Student: This site is mostly helical and mixes acidic and basic side chains with exposed hydrophobic ones. How does an antibody cover the greasy parts without leaving charges unpaired? Our target is an NR LBD domain-containing protein from Caenorhabditis remanei.

Target: MLTATAPTVVPEEQYGEVKGKLRSLAILKKHPRAFLPELEMFLKAVEMIYSTAETLRQSAATKENTEQIKALMLRSSCYEDILVRVVLGGEKLVDVLGKNSKYRKNCI

Starting antibody Fv: VH: QVQLQESGPGLVKPSETLSLTCAVSGHSISSIGRWGWIRQPPGRGLEWIGSISLSGSTFTNPSLKSRATISVDTSKNQFSLKLNSVTAADTAVYYCARDHILDFRKRYWGQGTLVTVSS VL: DIQLTQSPSFLSASVGDRVTIICRASQGIYDNLAWYQQKPGKAPKLLIYAADKLQSGVPSRFSGSGSGTEFTLTISSLQPEDFATYYCQQGYKLPLTFGQGTKVEIK

Structure prediction before any mutation:
């Protein structure tokens, strides 16, 4: 007989704002510029990172899971910046990556 | 649980630099989010100044041209605003706030600090 | 830049009244609109985001609606603590912009 362990949900305020970020991503994806083909890789990366963090948030409120969620949110930050510049700022992706070589090194 | 507190001089002379710091408690500034500044002239509406992310990426309101600089000190859990070459038009209550990164809603605000540019 | 125009600029109403505030955007912004309440001497407080989503901890008498260029904030039964100035904010395009505000006075 399998024994199921009830998941311990990590409160948004204690372990970061993963649920809030998922909601924000859903809002961003409605933006017409979010459909630019060149952004597909960045949107998929952010979505995968947020989904992974949400799974960890719902599993167990452990020190390890909290640190992993924090690391995932930090990893997503440069993808988030690129998305904000192109989608909300109206910049071209090639210009964003050319002007900010750290995005090339850290995100790609 | 997250708290933001502005600090800095309440009086700045024309042509000088306005300098403010926002101390963040209850949350690590280095973990997530975008950190921003908003101002409100006495009896008037709100104006977005700009924001900064952990990557050092900044956005500033073009209305301030290049006068505004936003920076982060993760070791002190603080972020800062410098506004150069101030005039009486820069007299306002200055708020720091935390943005949601992708939709810019501002759930957490500091209490605000009045900065007067004396004539 | 996207301009947000609120109407009315001033509003007097009695406790228990339904109050409606309108925000119009100079171009379509889909549902990228937030509403804030600001009491004298205090920072703004987020009420509504994404046009119609109630922020946690905000009383259910507050609601938002609209999309595109016209948005409303509704207070279903005005309470004495709702005396404040209300601002809309768009998050669709940088620079972020706010409406000029609507001051609500309780008779």
């Amino acid at each position: 007989m399998l024994t199921a362990t009830a998941p311990t949900v990590v409160p948004e305020e204690q372990y970061g704002e993963v649920k809030g970020k998922l909601r924000s991503l859903a809002i961003l994806k409605k933006h017409p510029r979010a459909f630019l083909p060149e952004l597909e890789m960045f949107l998929k990366a952010v979505e995968m990172i947020y989904s992974t963090a949400e799974t960890l948030r719902q599993s167990a409120a452990t020190k390890e899971n909290t640190e992993q969620i924090k690391a995932l949110m930090l990893r997503s930050s440069c993808y988030e910046d690129i998305l904000v510049r192109v989608v909300l700022g109206g910049e071209k992706l090639v210009d964003v990556l050319g002007k900010n070589s750290k995005y090339r090194k850290n995100c790609i | 649980q997250v708290q933001l507190q502005e600090s800095g001089p309440g009086l700045v002379k024309p042509s000088e630099t306005l300098s403010l710091t926002c101390a963040v408690s209850g949350h690590s500034i280095s973990s997530i989010g975008r950190w921003g500044w908003i101002r409100q002239p006495p009896g008037r509406g709100l104006e977005w100044i700009g924001s900064i992310s952990l990557s050092g990426s900044t956005f500033t309101n073009p209305s301030l041209k290049s006068r505004a600089t936003i920076s982060v000190d993760t070791s002190k859990n603080q972020f800062s605003l410098k506004l150069n070459s101030v005039t009486a038009a820069d007299t306002a209550v200055y708020y720091c706030a935390r943005d949601h990164i992708l939709d810019f809603r501002k759930r957490y605000w500091g209490q605000g600090t009045l900065v007067t540019v004396s004539s | 830049d996207i301009q947000l125009t609120q109407s009315p600029s001033f509003l007097s109403a009695s406790v228990g009244d339904r109050v409606t505030i309108i925000c119009r955007a100079s171009q379509g912004i889909y549902d990228n609109l937030a509403w804030y309440q600001q009491k004298p001497g205090k920072a703004p407080k987020l009420l509504i985001y994404a046009a119609d989503k109630l922020q946690s901890g905000v009383p259910s008498r507050f609601s938002g609606s609209g999309s595109g260029t016209e948005f409303t904030l509704t207070i279903s039964s005005l309470q004495p603590e709702d005396f404040a100035t209300y601002y809309c904010q768009q998050g669709y395009k940088l620079p972020l912009t706010f409406g000029q505000g609507t001051k609500v006075e309780i008779k």

Tutor: We can compare substitutions, though all structures and binding outcomes here are computed, not measured. Numbering runs sequentially along each chain, not by an antibody scheme.

Student: Round one is light-chain D31E/Y92R/L94I. D31 pairs with target K30, Y92 packs on target H31 and P32, and L94 on target L88 and G89. Would this variant be preferred over the parent sequence?

Tutor: No, the parent is predicted to bind far better. No reliable pose emerges, and with three contacts altered together, the blame is unclear.

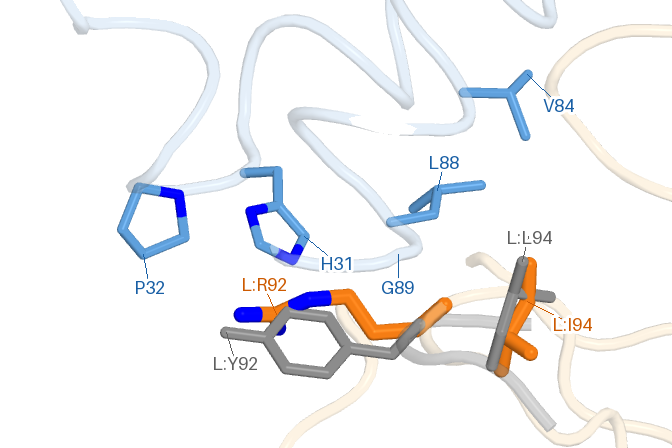
Light-chain Y92R/L94I near target H31, P32 and L88, with old side chains gray, new ones orange and target residues blue. In every panel, a dashed line is a polar contact in that particular model; the description keeps to bonds found in a majority of the models.

Student: Take heavy-chain S30R with light-chain Y92D. S30 grazes target L74, while Y92 also hydrogen-bonds to target H31 through its backbone. Does this bind less or more avidly?

Tutor: Far less avidly, by prediction, again without a dependable pose. Both variants remove Y92's ring, suggesting its packing matters, though neither isolates it.

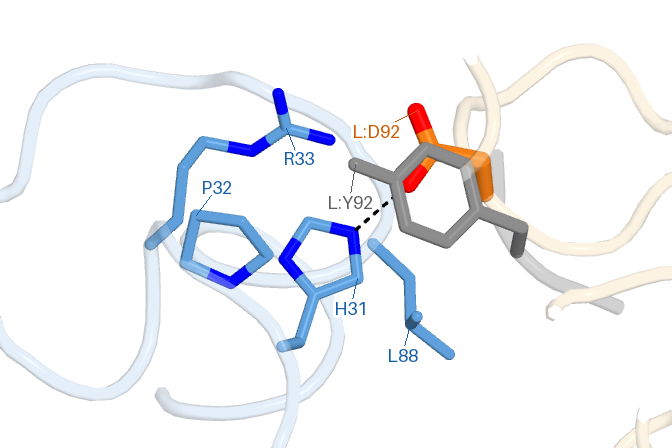
Light-chain Y92D near target H31 and P32.

Student: Heavy-chain S57, in CDR-H2, lies against target D81 and hydrogen-bonds to R85 and Y103. Is S57Y likely to make the binder stickier?

Tutor: Yes, it is predicted to be stickier and becomes the parent sequence. Tyrosine hydrogen-bonds to target R85 and packs against it. A ring suits arginine's flat, charged end, which may outweigh the hydrogen bonds lost.

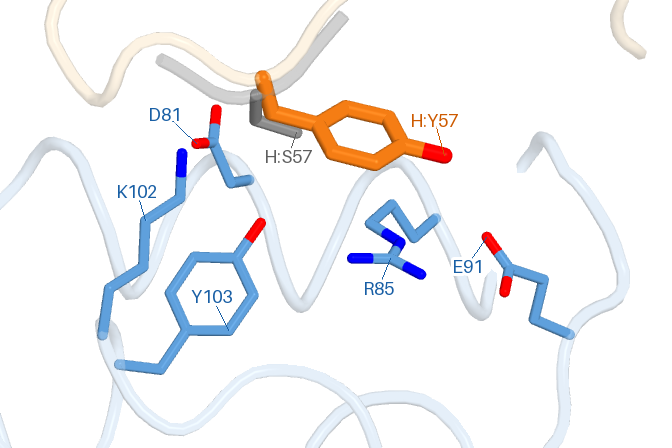
Heavy-chain S57Y near target D81, R85 and Y103.

Student: With that tyrosine on target R85, would heavy-chain Y57W be preferred?

Tutor: No, predicted binding is about equal, so tyrosine stays. Tryptophan gives up the hydrogen bond but packs on target V84 and R85, suggesting that aromatic surface counts for more than the hydroxyl.

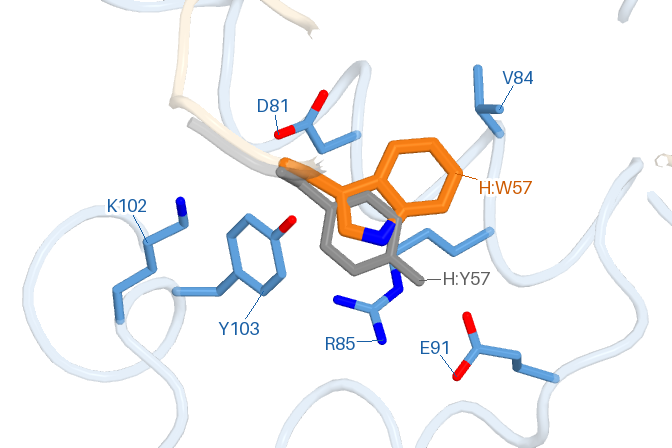
Heavy-chain Y57W near target V84 and R85.

Student: Now heavy-chain S53M/Y57N/R107K. S53 hydrogen-bonds to target D81, Y57 covers R85, and R107 brushes E17. Less or more avid?

Tutor: Far less avid in the prediction, with no convincing pose. Losing the small hydroxyl or the ring could each explain it.

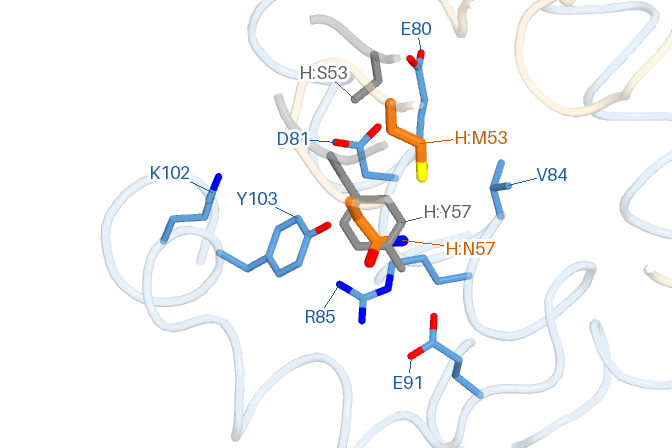
Heavy-chain S53M/Y57N near target D81 and R85.

Student: In CDR-H3, R98 forms a salt bridge with target E17, H100 packs on G20, and I101 on K21 and E80. Is heavy-chain R98K/H100N/I101K likely to be stickier?

Tutor: No, it is expected to be far less sticky. K98 keeps the bridge, N100 hydrogen-bonds to target S24, and K101 lies against E80. Packing on target E17, G20 and K21 thins out, perhaps costing more than the polar contacts return.

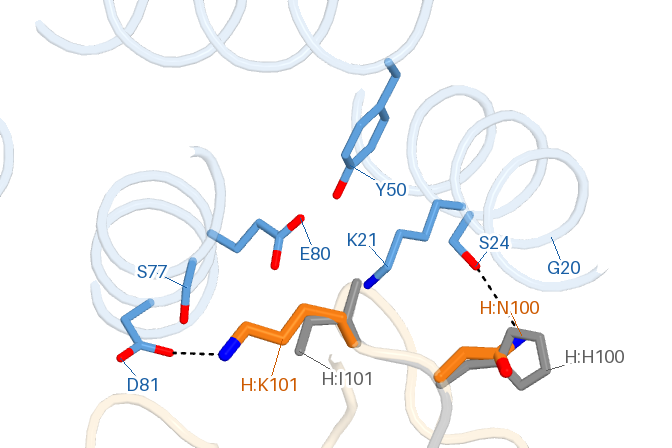
Heavy-chain H100N/I101K near target G20, K21, S24 and E80.

Student: Heavy-chain R107 only skims target E17. Would R107L be preferred?

Tutor: No, the parent is predicted to bind better. Leucine makes no lasting contact, and heavy-chain D103 loses its hydrogen bond to target S24. The arginine may support the loop or attract E17 from a distance.

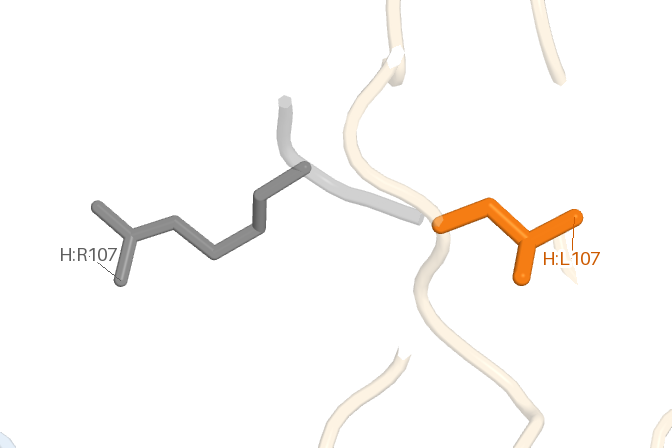
Heavy-chain R107L, with no target residue close enough to draw.

Student: Consider heavy-chain L54F/R98Y. L54 lightly touches target L74 and S77, and R98 pairs with E17. Less or more avid?

Tutor: Predicted avidity is far lower, and the pose is uncertain. Tyrosine cannot replace the charge pair, and phenylalanine may crowd the helix; either could be responsible.

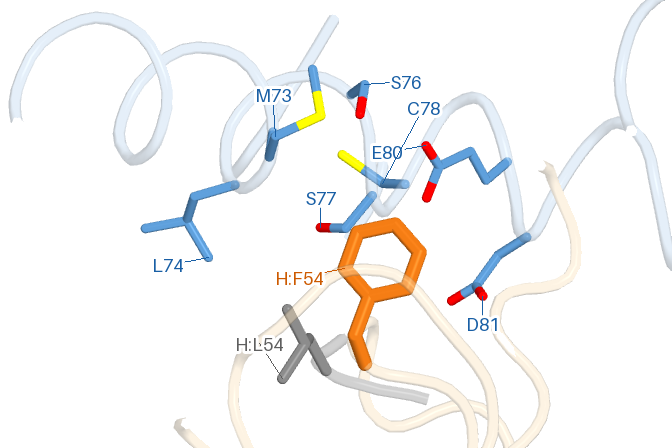
Heavy-chain L54F near target L74 and S77.

Student: Heavy-chain I101 rests on target K21 and E80, while light-chain N32 just reaches target I27. Is I101H with N32R likely to be stickier?

Tutor: Yes, the models favor it, and both substitutions carry forward. H101 hydrogen-bonds to target E17 and packs on G20, K21 and S24. R32 hydrogen-bonds to target I27's backbone and packs on I27 and L28. These gains apparently offset losing heavy-chain R34's salt bridge to target D81.

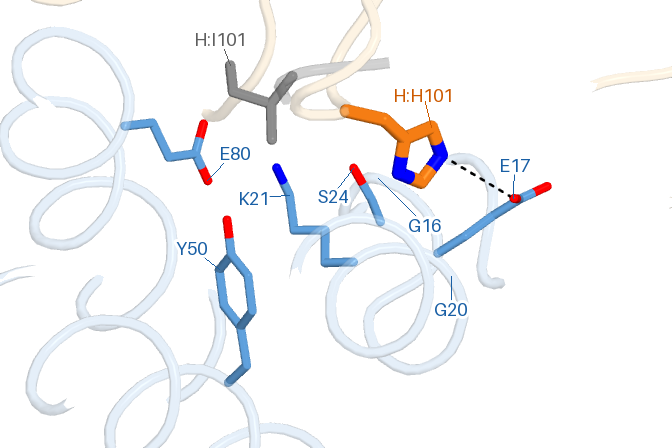
Heavy-chain I101H near target E17, G20, K21 and S24.

Student: Would the reversal, heavy-chain H101I, be preferred, with histidine now on target E17 and its neighbors?

Tutor: No, the parent is predicted to bind better. Isoleucine returns to target K21 and E80, and the D81 bridge reappears without compensating. This isolates histidine's benefit, plausibly because it can both pack and hydrogen-bond on a polar surface.

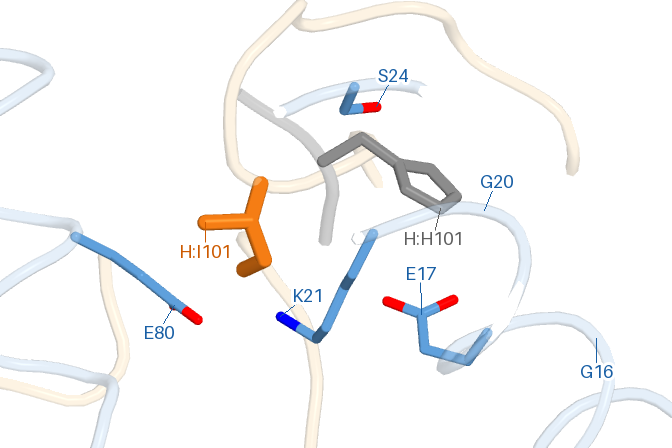
Heavy-chain H101I near target E17, K21 and E80.

Student: Next is heavy-chain H27Y/L102Y with light-chain Y30L. H27 touches target Q14, L102 packs on S24, L25, L28 and E80, and Y30 on P32. Less or more avid?

Tutor: More avid, by prediction, so this becomes the parent sequence. The pose shifts: Y27 packs on target E17, Y102 spans S24, I27, L28 and L88, and L30 only grazes K30 and P32. Heavy-chain R34 regains target D81. A ring covering hydrophobic residues from two helices is a plausible gain, but no substitution earns sole credit.

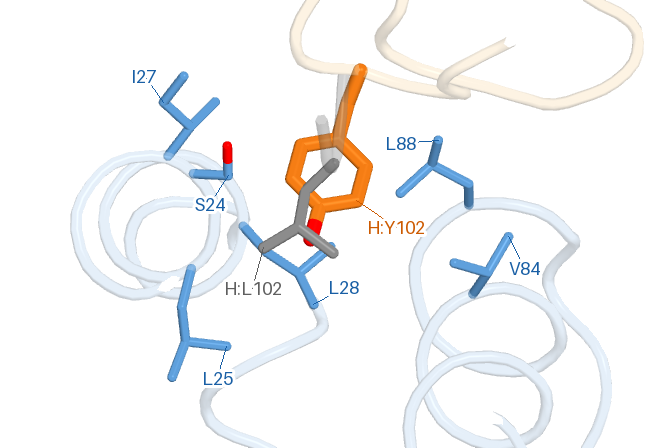
Heavy-chain L102Y near target S24, I27, L28 and L88.

Student: Heavy-chain F59 covers target D81, V84 and R85, heavy-chain R105 lies against the like-charged target R23, and light-chain K93 brushes target L88. Is F59N/R105D with K93V likely to be stickier?

Tutor: No, predicted binding is far weaker. N59 and V93 make only glancing contacts, and D105 finds no steady partner despite being opposite in charge to R23. Losing phenylalanine's broad face may contribute.

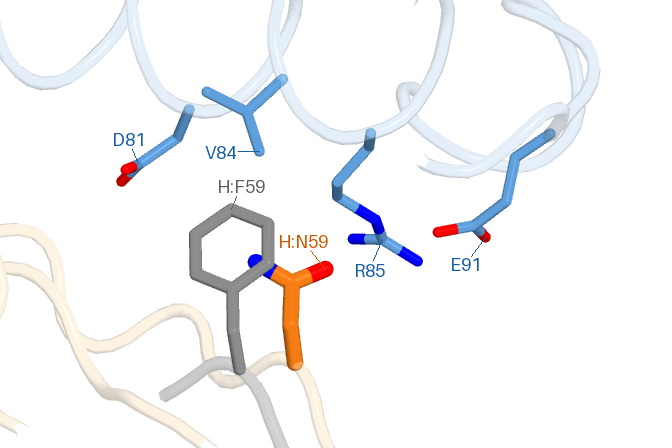
Heavy-chain F59N near target D81, V84 and R85.

Student: Heavy-chain S53 now hydrogen-bonds to target S77 and D81. Would S53V be preferred?

Tutor: No, the parent is predicted to bind far better, and the variant has no trustworthy pose. Valine adds a branch and removes the hydroxyl, probably leaving D81 crowded and short of a partner.

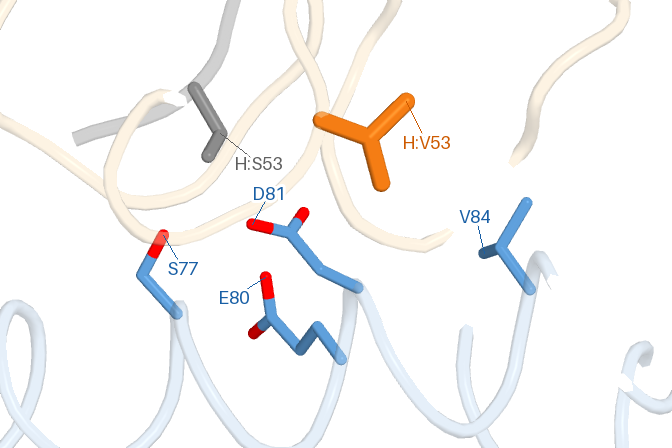
Heavy-chain S53V near target S77 and D81.

Student: What about heavy-chain R34H/Y57S/Y102L? R34 pairs with target D81, Y57 packs on R85 and Y103, and Y102 on S24, I27, L28 and L88. Less or more avid?

Tutor: Less avid in the models. H34 scarcely reaches D81, S57 hydrogen-bonds to D81 and Y103, and L102 leaves I27 and L88. The serine's bonds seem not to repay a lost salt bridge and two rings.

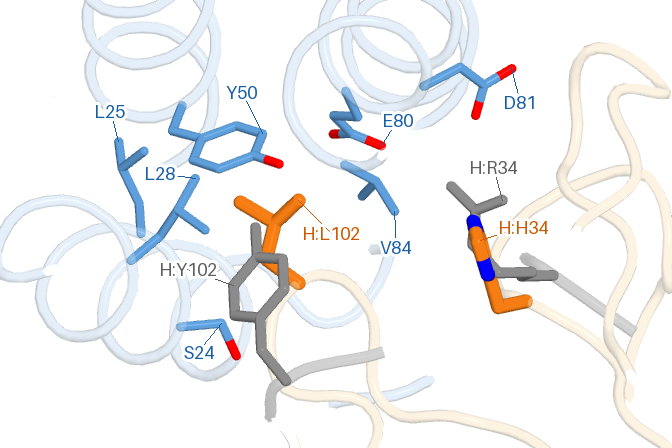
Heavy-chain R34H/Y102L near target S24, L28 and D81.

Student: Heavy-chain L54 packs on target L74, and light-chain L94 on target L88 and G89. Is L54K with L94I likely to be stickier?

Tutor: No, it is expected to be far less sticky. K54 hardly touches L74 and loses a backbone hydrogen bond to target S77. I94 keeps its backbone bond to L88 but leaves G89. Both sites lose packing, so the cost may be shared.

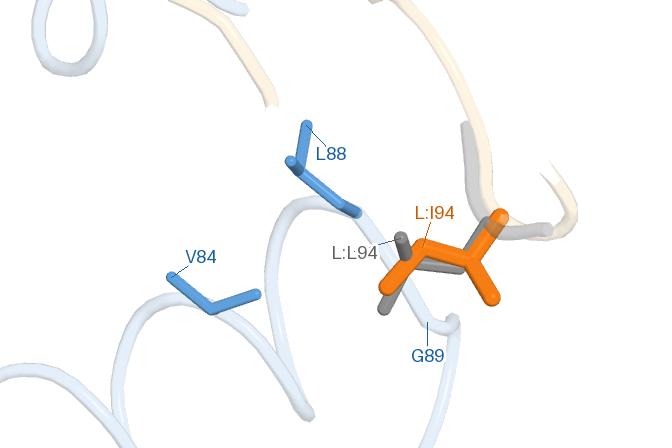
Light-chain L94I near target L88 and G89.

Student: Heavy-chain R105 packs on target R23, positive against positive. Would R105Q be preferred?

Tutor: No, the parent is predicted to bind better. Glutamine holds no steady contact, and heavy-chain L54 and S55 lose backbone bonds to target S77, although heavy-chain H101 gains one to target E17. Arginine's packing may outweigh the repulsion.

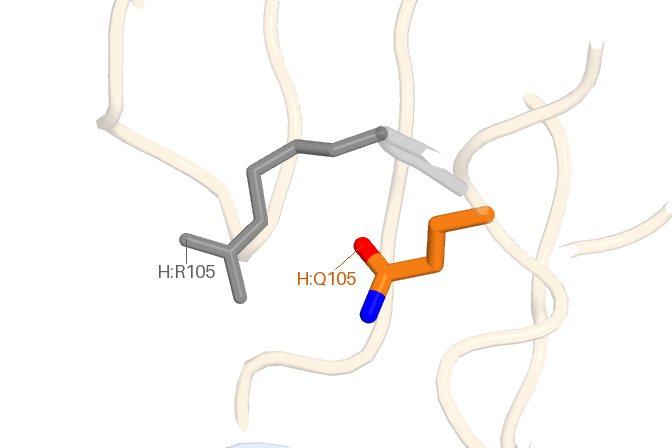
Heavy-chain R105Q, with no target residue close enough to draw.

Student: Which design stands best overall?

Tutor: The one carrying heavy-chain H27Y/S57Y/I101H/L102Y and light-chain Y30L/N32R. Its interface is confidently modelled, and its predicted binding is far better than at the start.

Final sequence: VH: QVQLQESGPGLVKPSETLSLTCAVSGYSISSIGRWGWIRQPPGRGLEWIGSISLSGYTFTNPSLKSRATISVDTSKNQFSLKLNSVTAADTAVYYCARDHHYDFRKRYWGQGTLVTVSS VL: DIQLTQSPSFLSASVGDRVTIICRASQGILDRLAWYQQKPGKAPKLLIYAADKLQSGVPSRFSGSGSGTEFTLTISSLQPEDFATYYCQQGYKLPLTFGQGTKVEIK

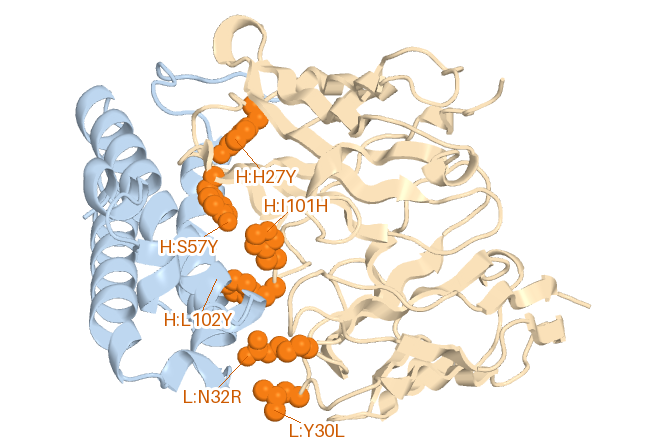
The final complex, target pale blue and binder pale orange, with substituted side chains as orange spheres.

Student: What does this target want from a binder?

Tutor: The predictions favor a small hydroxyl at heavy-chain 53 for target S77 and D81, and an aromatic at heavy-chain 57 against target R85. They favor histidine over isoleucine at heavy-chain 101, though in the final pose it packs on target V84.

With less certainty, since they change only in combinations, they favor heavy-chain R34 and R98 for target D81 and E17, and heavy-chain L54, F59 and Y102 over target L74, V84 and the I27/L28/L88 patch. Likewise, light-chain R32, Y92 and L94 hold target I27, H31/P32 and L88.

They argue against bulk without a hydroxyl at heavy-chain 53, against trading packed rings for small polar groups, and against removing heavy-chain R105 or R107 just because one looks repulsive and the other idle.